The target was the RNA polymerase sigma-70 factor from Bacteroidota.

Target sequence: MAENDQEALRVLYDHYSKRLFELAYAIVRSKEMAEEVVGDVFIQVWQKRKRIHTVENFSFYLYVMTRNSSRSYLRKYGQKKLLDLDELALPIYQIDASPEDLMISGEALQAINRAINELPPQCRMVFKLVKEDGLKYREVAELLHLSPKTVENQMGIALKKMHAALQIYRREQR

Starting minibinder sequence: MTRQEVIEDLTVFGYFIFGGSEEAREFYNDLSKMSNEELLEFVKEQAKKYPPPFKDLLEEHVEYMEEIIENQ

Here is the predicted structure of the unmutated complex.
């Protein structure tokens, strides 16, 4: 076995494992199951390594594999047998920008963070996949079995929630 | 709403819709250089590009800028 293939797999794991774990955990709601899902995904990547370069959008392919494996684990081992977008288990969101980057106060930034974490689970998952994970609206729509219009609408709802939070914050500062 | 608060809102929107941290800072600086009339036209143009509910939010900011210009 060529060391280059093993090194390439390690680089992919280091780069994607956290994001894929977060998706899996959101679906299966078990650390142990999510770890197994991610492991299974990378075993499949290894098994298919000769053809992996033919995949047009490899990043998105990993997300699809993770969602599918998560659904299989839910079906086999979960207390709930089907994916429910209203019951996703999402980590606490923190904006990856400083107050200086956004030209607002740290307190205003925290108001925005709280607003995002109060979004309904489906809306917050859409927001996470688009903004944190960099997926396109069409990709998120396919991943979550939603229309692209629904994904766009959910992003707008998130922005309205954030705007309302800023308006409240400003009123309290006066 | 003040002009500065409009610019802050637009910067936050830009970070989440248009780009990341570096683009947001550059965007803020670009907005800050605009006259109130230029800023109004900018927000009007953006509102044409996006559907509700983001369009509605941008149209609210058109109204804010119209009021600011009327009172200057």
């Amino acid at each position: 076995m060529a060391e280059n293939d093993q090194e390439a797999l390690r680089v992919l794991y280091d780069h994607y494992s956290k994001r894929l774990f977060e998706l899996a955990y959101a679906i299966v709601r078990s650390k142990e199951m999510a770890e197994e899902v991610v492991g299974d995904v990378f075993i499949q990547v290894w098994q298919k390594r000769k053809r992996i370069h033919t995949v047009e959008n490899f990043s998105f392919y990993l997300y699809v594999m993770t969602r599918n494996s998560s659904r299989s684990y839910l079906r086999k081992y979960g207390q709930k047998k089907l994916l429910d977008l209203d019951e996703l288990a999402l980590p606490i969101y923190q904006i990856d920008a400083s107050p200086e980057d956004l030209m607002i106060s740290g307190e205003a930034l925290q108001a925005i963070n709280r607003a995002i974490n109060e979004l309904p689970p489906q809306c917050r998952m859409v927001f996470k996949l688009v903004k944190e994970d960099g997926l396109k609206y069409r990709e998120v729509a396919e991943l979550l079995h939603l229309s692209p219009k629904t994904v766009e609408n959910q992003m707008g709802i998130a922005l309205k929630k954030m705007h309302a939070a800023l308006q409240i914050y400003r009123r309290e500062q006066r | 709403m003040t002009r500065q608060e409009v610019i802050e809102d637009l910067t936050v929107f830009g970070y989440f819709i248009f780009g990341g941290s570096e683009e947001a800072r550059e965007f803020y600086n670009d907005l800050s250089k605009m006259s109130n009339e230029e800023l109004l036209e900018f927000v009007k143009e953006q509102a044409k590009k996006y559907p509700p509910p983001f369009k509605d939010l941008l149209e609210e900011h058109v109204e804010y800028m119209e009021e600011i210009i009327e009172n200057q």

Every structure and outcome here was computed, not measured in an assay.

The first mutant of the binder was Y15→V/R25→Q. In helix 1, Y15 lay against the target's I95, A97, L102 and K131, while R25 in helix 2 formed a salt bridge with target D101. The pair was likely a major setback, and the starting design remained the parent. No reliable bound structure emerged, and the damage could not be assigned to either change.

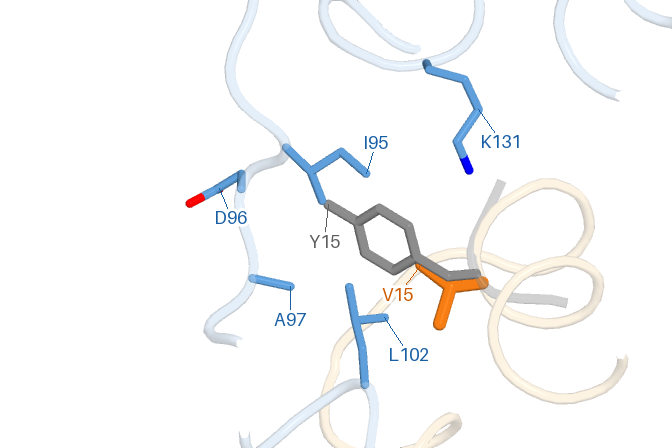
Y15→V, with the old side chain in gray, the new one in orange, and target I95, D96, A97, L102 and K131 in blue. Dashes in these pictures mark polar contacts in a single prediction; the text goes by what most predictions agree on, which may be fewer bonds.

Y15→L changed only the tyrosine, whose backbone also hydrogen-bonded to target K131. In the prediction, this mutant looked like a far worse binder than the parent and was dropped. It could not be placed on the target with confidence, suggesting that hydrophobicity alone was not enough here.

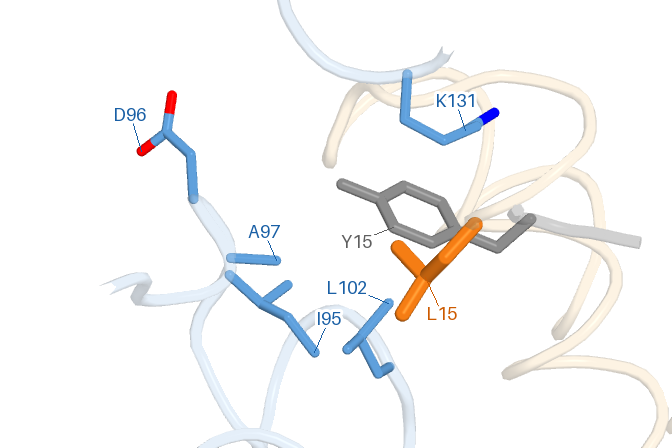
Y15→L beside target I95, D96, A97, L102 and K131.

Y15→W put a larger ring where tyrosine had met target I95, A97, L102 and K131. The predicted consequence for complex formation was negligible, so the parent stood. Tryptophan reached target M162 in place of A97 and kept the other contacts. This patch apparently needed a broad aromatic face, which valine and leucine lack.

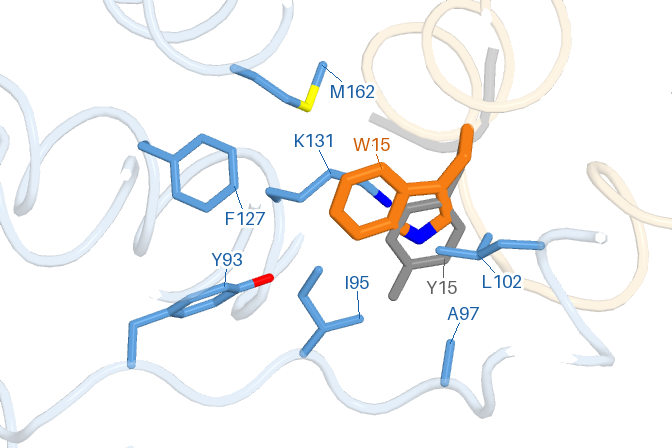
Y15→W among target I95, A97, L102, F127, K131 and M162.

F13→V shortened a helix 1 residue that rested on target H163. Once it was in the sequence, predicted affinity fell, and F13 was retained. Valine only grazed target L159, and the binder's I17 lost its contact there. The small, branched side chain probably could not cover the surface that the ring had.

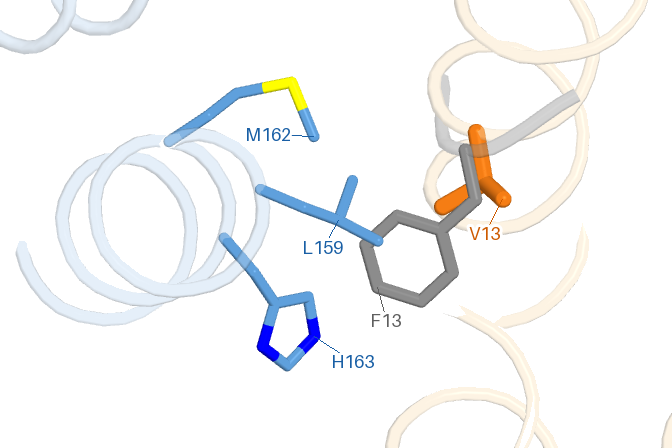
F13→V near target L159, M162 and H163.

E8→Q/D9→L removed two negative charges from helix 1. Both acids had formed salt bridges with target R170; E8 also touched target I104, and D9 hydrogen-bonded to target H163. The combination was likely a severe setback and was discarded. No dependable complex was predicted, plausibly because neutral side chains could not balance the arginine's charge.

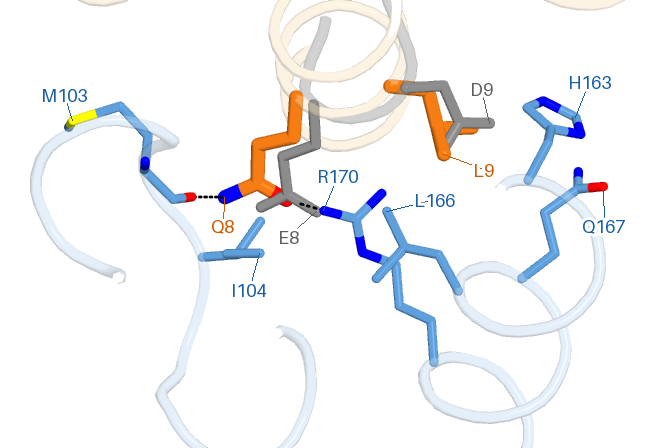
E8→Q/D9→L with target I104, H163, Q167 and R170.

F16→A cut back a helix 1 ring nestled among target I95, I112, I116, F127, K131, L159 and M162. The modelled mutant looked like a weaker binder than the parent, which was kept. Alanine merely brushed target K131, M155, L159 and M162, probably leaving too much of this largely hydrophobic pocket empty.

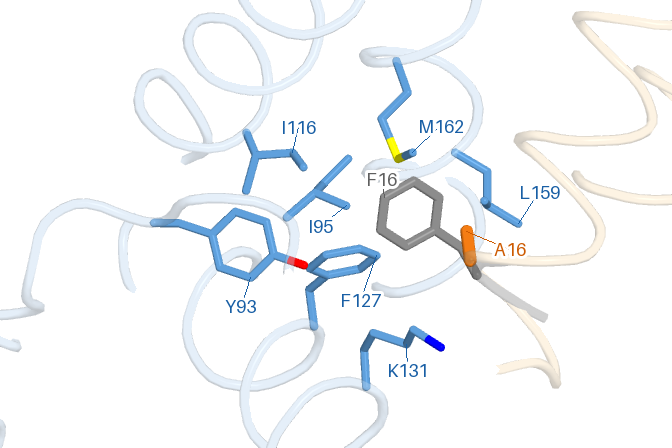
F16→A amid target I95, I116, F127, K131, L159 and M162.

P53→N replaced a helix 4 proline that sat against target N153, G156, I157 and K160. Its computed effect on complex formation amounted to little, and it was not adopted. Asparagine hydrogen-bonded to target K160 and the backbone of N153, and binder D56 gained a salt bridge to K160. These polar bonds may only have repaid the cost of displacing water.

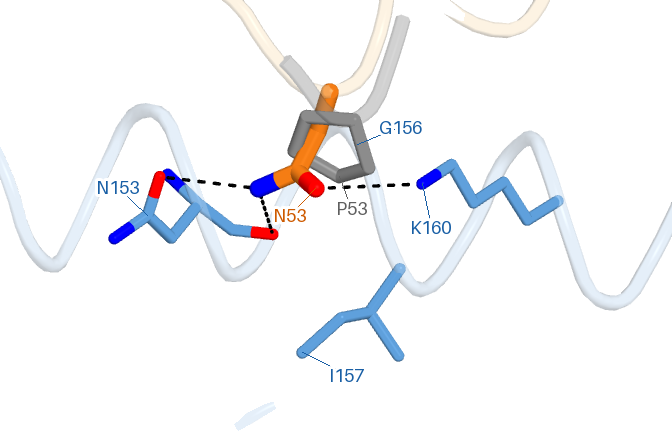
P53→N beside target N153, G156, I157 and K160.

F16→V/P53→S altered both the ring in the hydrophobic pocket and the proline beside target N153. With both in place, predicted affinity rose, and this mutant became the parent. V16 kept contact with target F127, L159 and M162, while S53 hydrogen-bonded to target E152 and N153. The binder's F13 and F54 also gained contacts with target L159 and M155, respectively. Valine may have filled enough of the pocket where alanine had not, but neither change was tested alone.

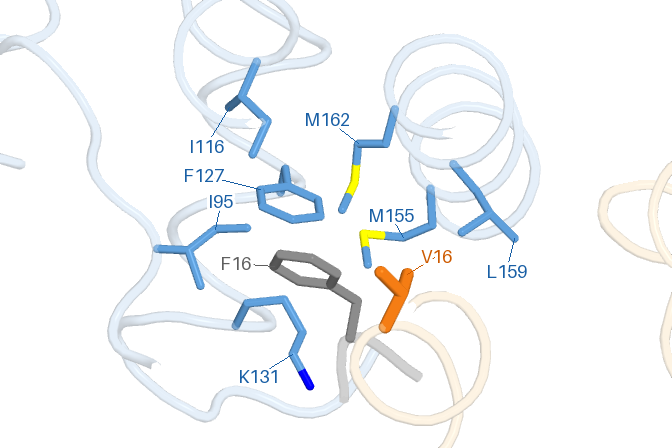
F16→V amid target I95, I116, F127, K131, M155, L159 and M162.

F13→Y added a hydroxyl to the ring that now touched target L159 and H163. It was likely a setback and was left behind. Tyrosine kept both contacts and hydrogen-bonded to H163, but binder S53 lost its bond to target N153, and binder L57 left target K160. Accommodating the hydroxyl may have disturbed the seating of helix 4.

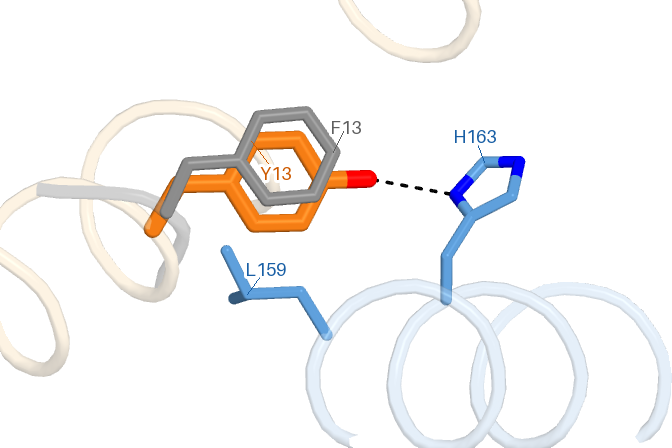
F13→Y with target L159 and H163.

Y28→I replaced the helix 2 ring that leaned on target M103. As modelled, the mutant looked like a much poorer binder than the parent, so Y28 stayed. Isoleucine scarcely reached target D101, and binder G19 and S21 lost contacts with target K131, A97 and D101. The tyrosine's reach probably helped hold this target loop against helix 2.

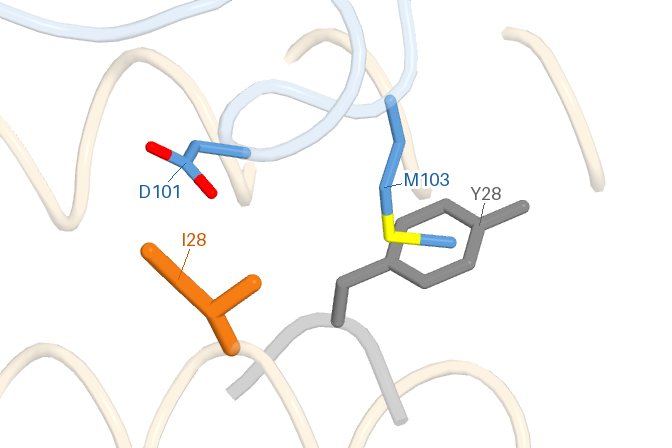
Y28→I near target D101 and M103.

E8→K/D9→N reversed one charge and neutralized the other in the acidic pair facing target R170. The predicted consequence for complex formation was a heavy loss, and the parent was unchanged. No trustworthy bound arrangement was found. Both mutants of this pair pointed to a need for negative charge near R170, without showing which acid mattered more.

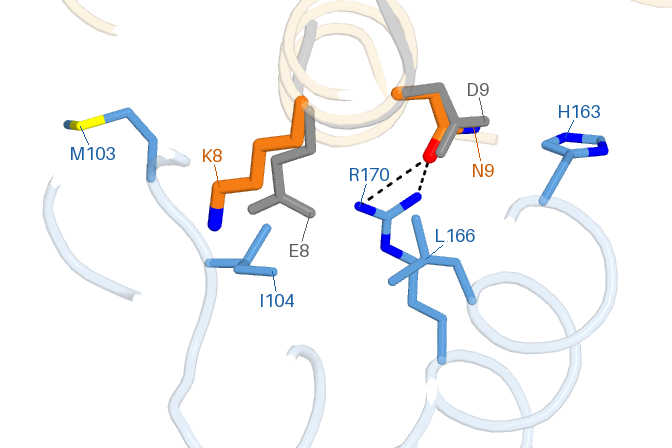
E8→K/D9→N with target I104, H163, L166 and R170.

Y15→W/S21→A enlarged the ring beside target I95, A97, L102 and K131, and removed the hydroxyl from a helix 2 serine touching target A97 and D101. Once both were present, expected affinity was higher, making this the new parent. W15 gave up A97 but reached target F127 and M162. A21 kept the serine's contacts, while binder R25 lost its salt bridge to D101. Tryptophan had been neutral earlier, so the gain could have come from alanine's preference for helices, from room opened by V16, or from both.

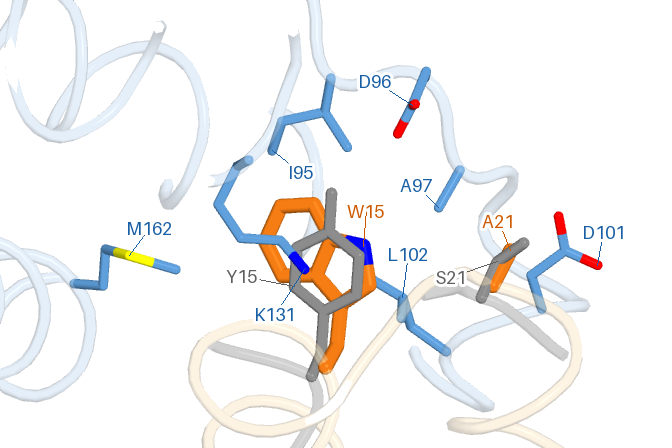
Y15→W/S21→A among target I95, A97, D101, L102, K131 and M162.

Y50→V changed a binder loop residue that had no steady contact with the target. It was likely an improvement and was carried forward. Valine made no lasting contact either, but nearby S53 gained hydrogen bonding to target E152, binder I17 touched target L159, and binder D56 lost a salt bridge to target K160. The loop may have settled differently, though the contacts gave no clear explanation.

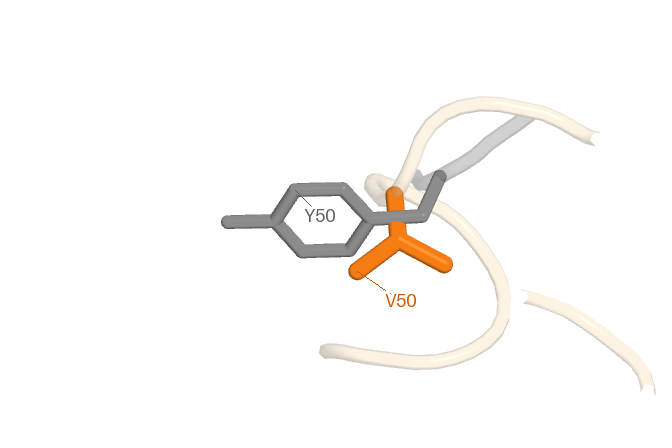
Y50→V, with no target residue close enough to be drawn.

R25→K kept the positive charge of a helix 2 residue that now lay on target M103 and shared a backbone hydrogen bond with target D101. The predicted binder looked neither better nor worse than the parent, so arginine remained. Lysine preserved both interactions and added a salt bridge to target E100, perhaps too exposed to water to contribute much.

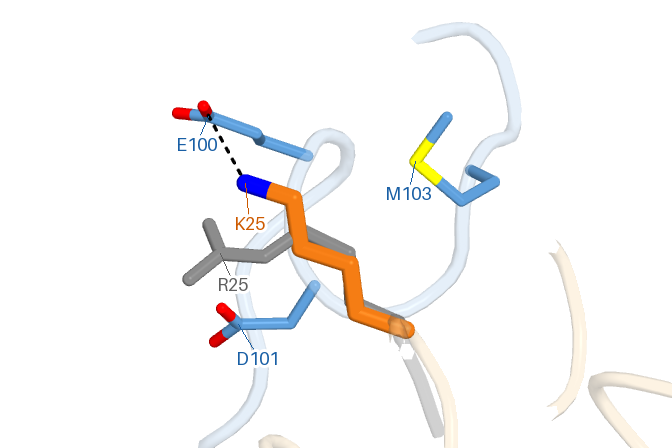
R25→K beside target E100, D101 and M103.

P51→R/S53→Q replaced a loop proline resting on target E152 and the serine bonded to target E152 and N153. For complex formation, the computed result was a loss, and neither change was kept. R51 touched target Y137 and formed a salt bridge with E152, while Q53 still hydrogen-bonded to N153 but no longer to E152. Two long, flexible side chains may have cost more to immobilize than their contacts returned.

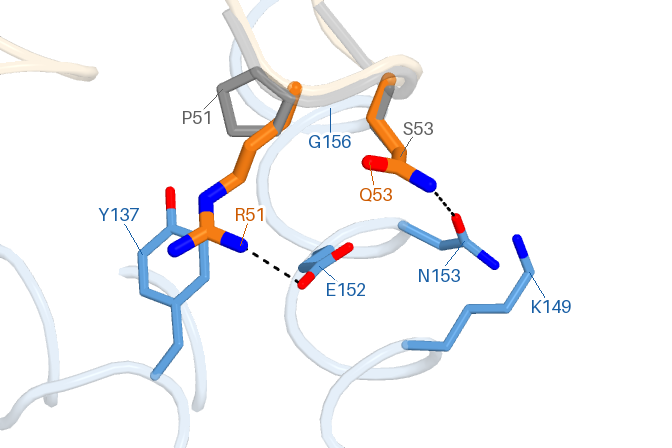
P51→R/S53→Q near target Y137, K149, E152, N153 and G156.

D56→E/H61→E altered helix 4, where D56 only skimmed target K160 and H61 lay against target H163. With these in the sequence, predicted affinity was about the same, and the parent stood. E56 formed a salt bridge with K160, and E61 hydrogen-bonded to H163. The new polar contacts apparently did no more than offset the lost ring packing and displaced water.

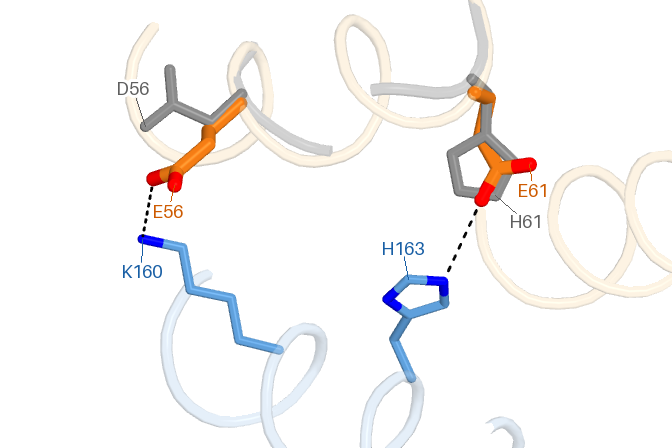
D56→E/H61→E with target K160 and H163.

E5→D/F54→W shortened a helix 1 acid that touched target R170 and paired with R174, and enlarged a helix 4 ring lying on target M155, G156 and L159. The pair was likely a setback and was not retained. D5 formed salt bridges with both arginines. W54 reached target Y137 and E152 but left G156, and binder S53 lost hydrogen bonds to target E152 and N153. The bulkier ring may have displaced its neighbor, although a cost from D5 could not be excluded.

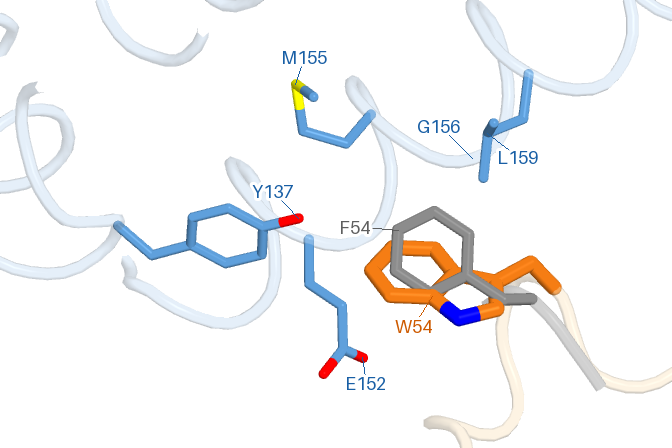
F54→W among target Y137, E152, M155, G156 and L159.

The best design carried Y15→W/F16→V/S21→A/Y50→V/P53→S. It was predicted to bind far better than the starting design, with a confidently modelled interface.

Final sequence: MTRQEVIEDLTVFGWVIFGGAEEAREFYNDLSKMSNEELLEFVKEQAKKVPPSFKDLLEEHVEYMEEIIENQ

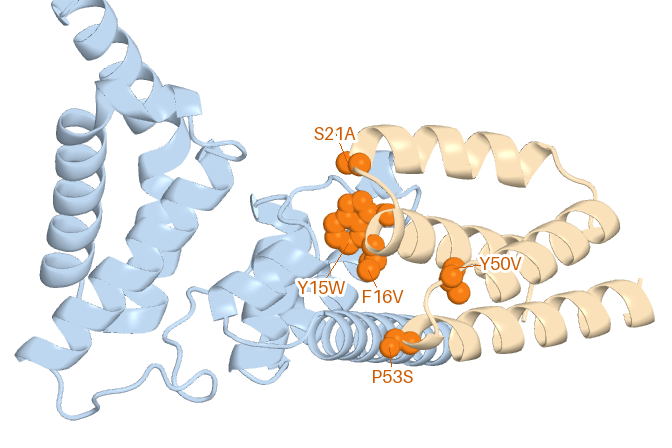
The final complex, with the target in pale blue, the binder in pale orange, and side chains that differ from the start as orange spheres.

Overall, the predictions favored a binder whose helix 1 combined negative charge with hydrophobic packing. Acids at binder positions 5, 8 and 9 faced target R170 and R174. Position 13 preferred phenylalanine against target L159 and H163, and position 15 needed a large aromatic, tyrosine or tryptophan, near target I95, L102 and K131. Position 16 suited a hydrophobic side chain larger than alanine beside target F127, L159 and M162. Elsewhere in the binder, the favored arrangement had tyrosine at 28 on target M103, a small serine at 53 bonding to target E152 and N153, and phenylalanine at 54 on target M155, G156 and L159, along with alanine at 21 and valine at the noncontacting position 50.

The predictions argued against removing the acids at 8 and 9 together, placing aliphatic residues at 13, 15 or 28, or adding a hydroxyl at 13. Bulkier residues at 51, 53 and 54 were also disfavored, though only in paired changes. Extra salt bridges to target E100 or K160 brought no evident gain in predicted affinity.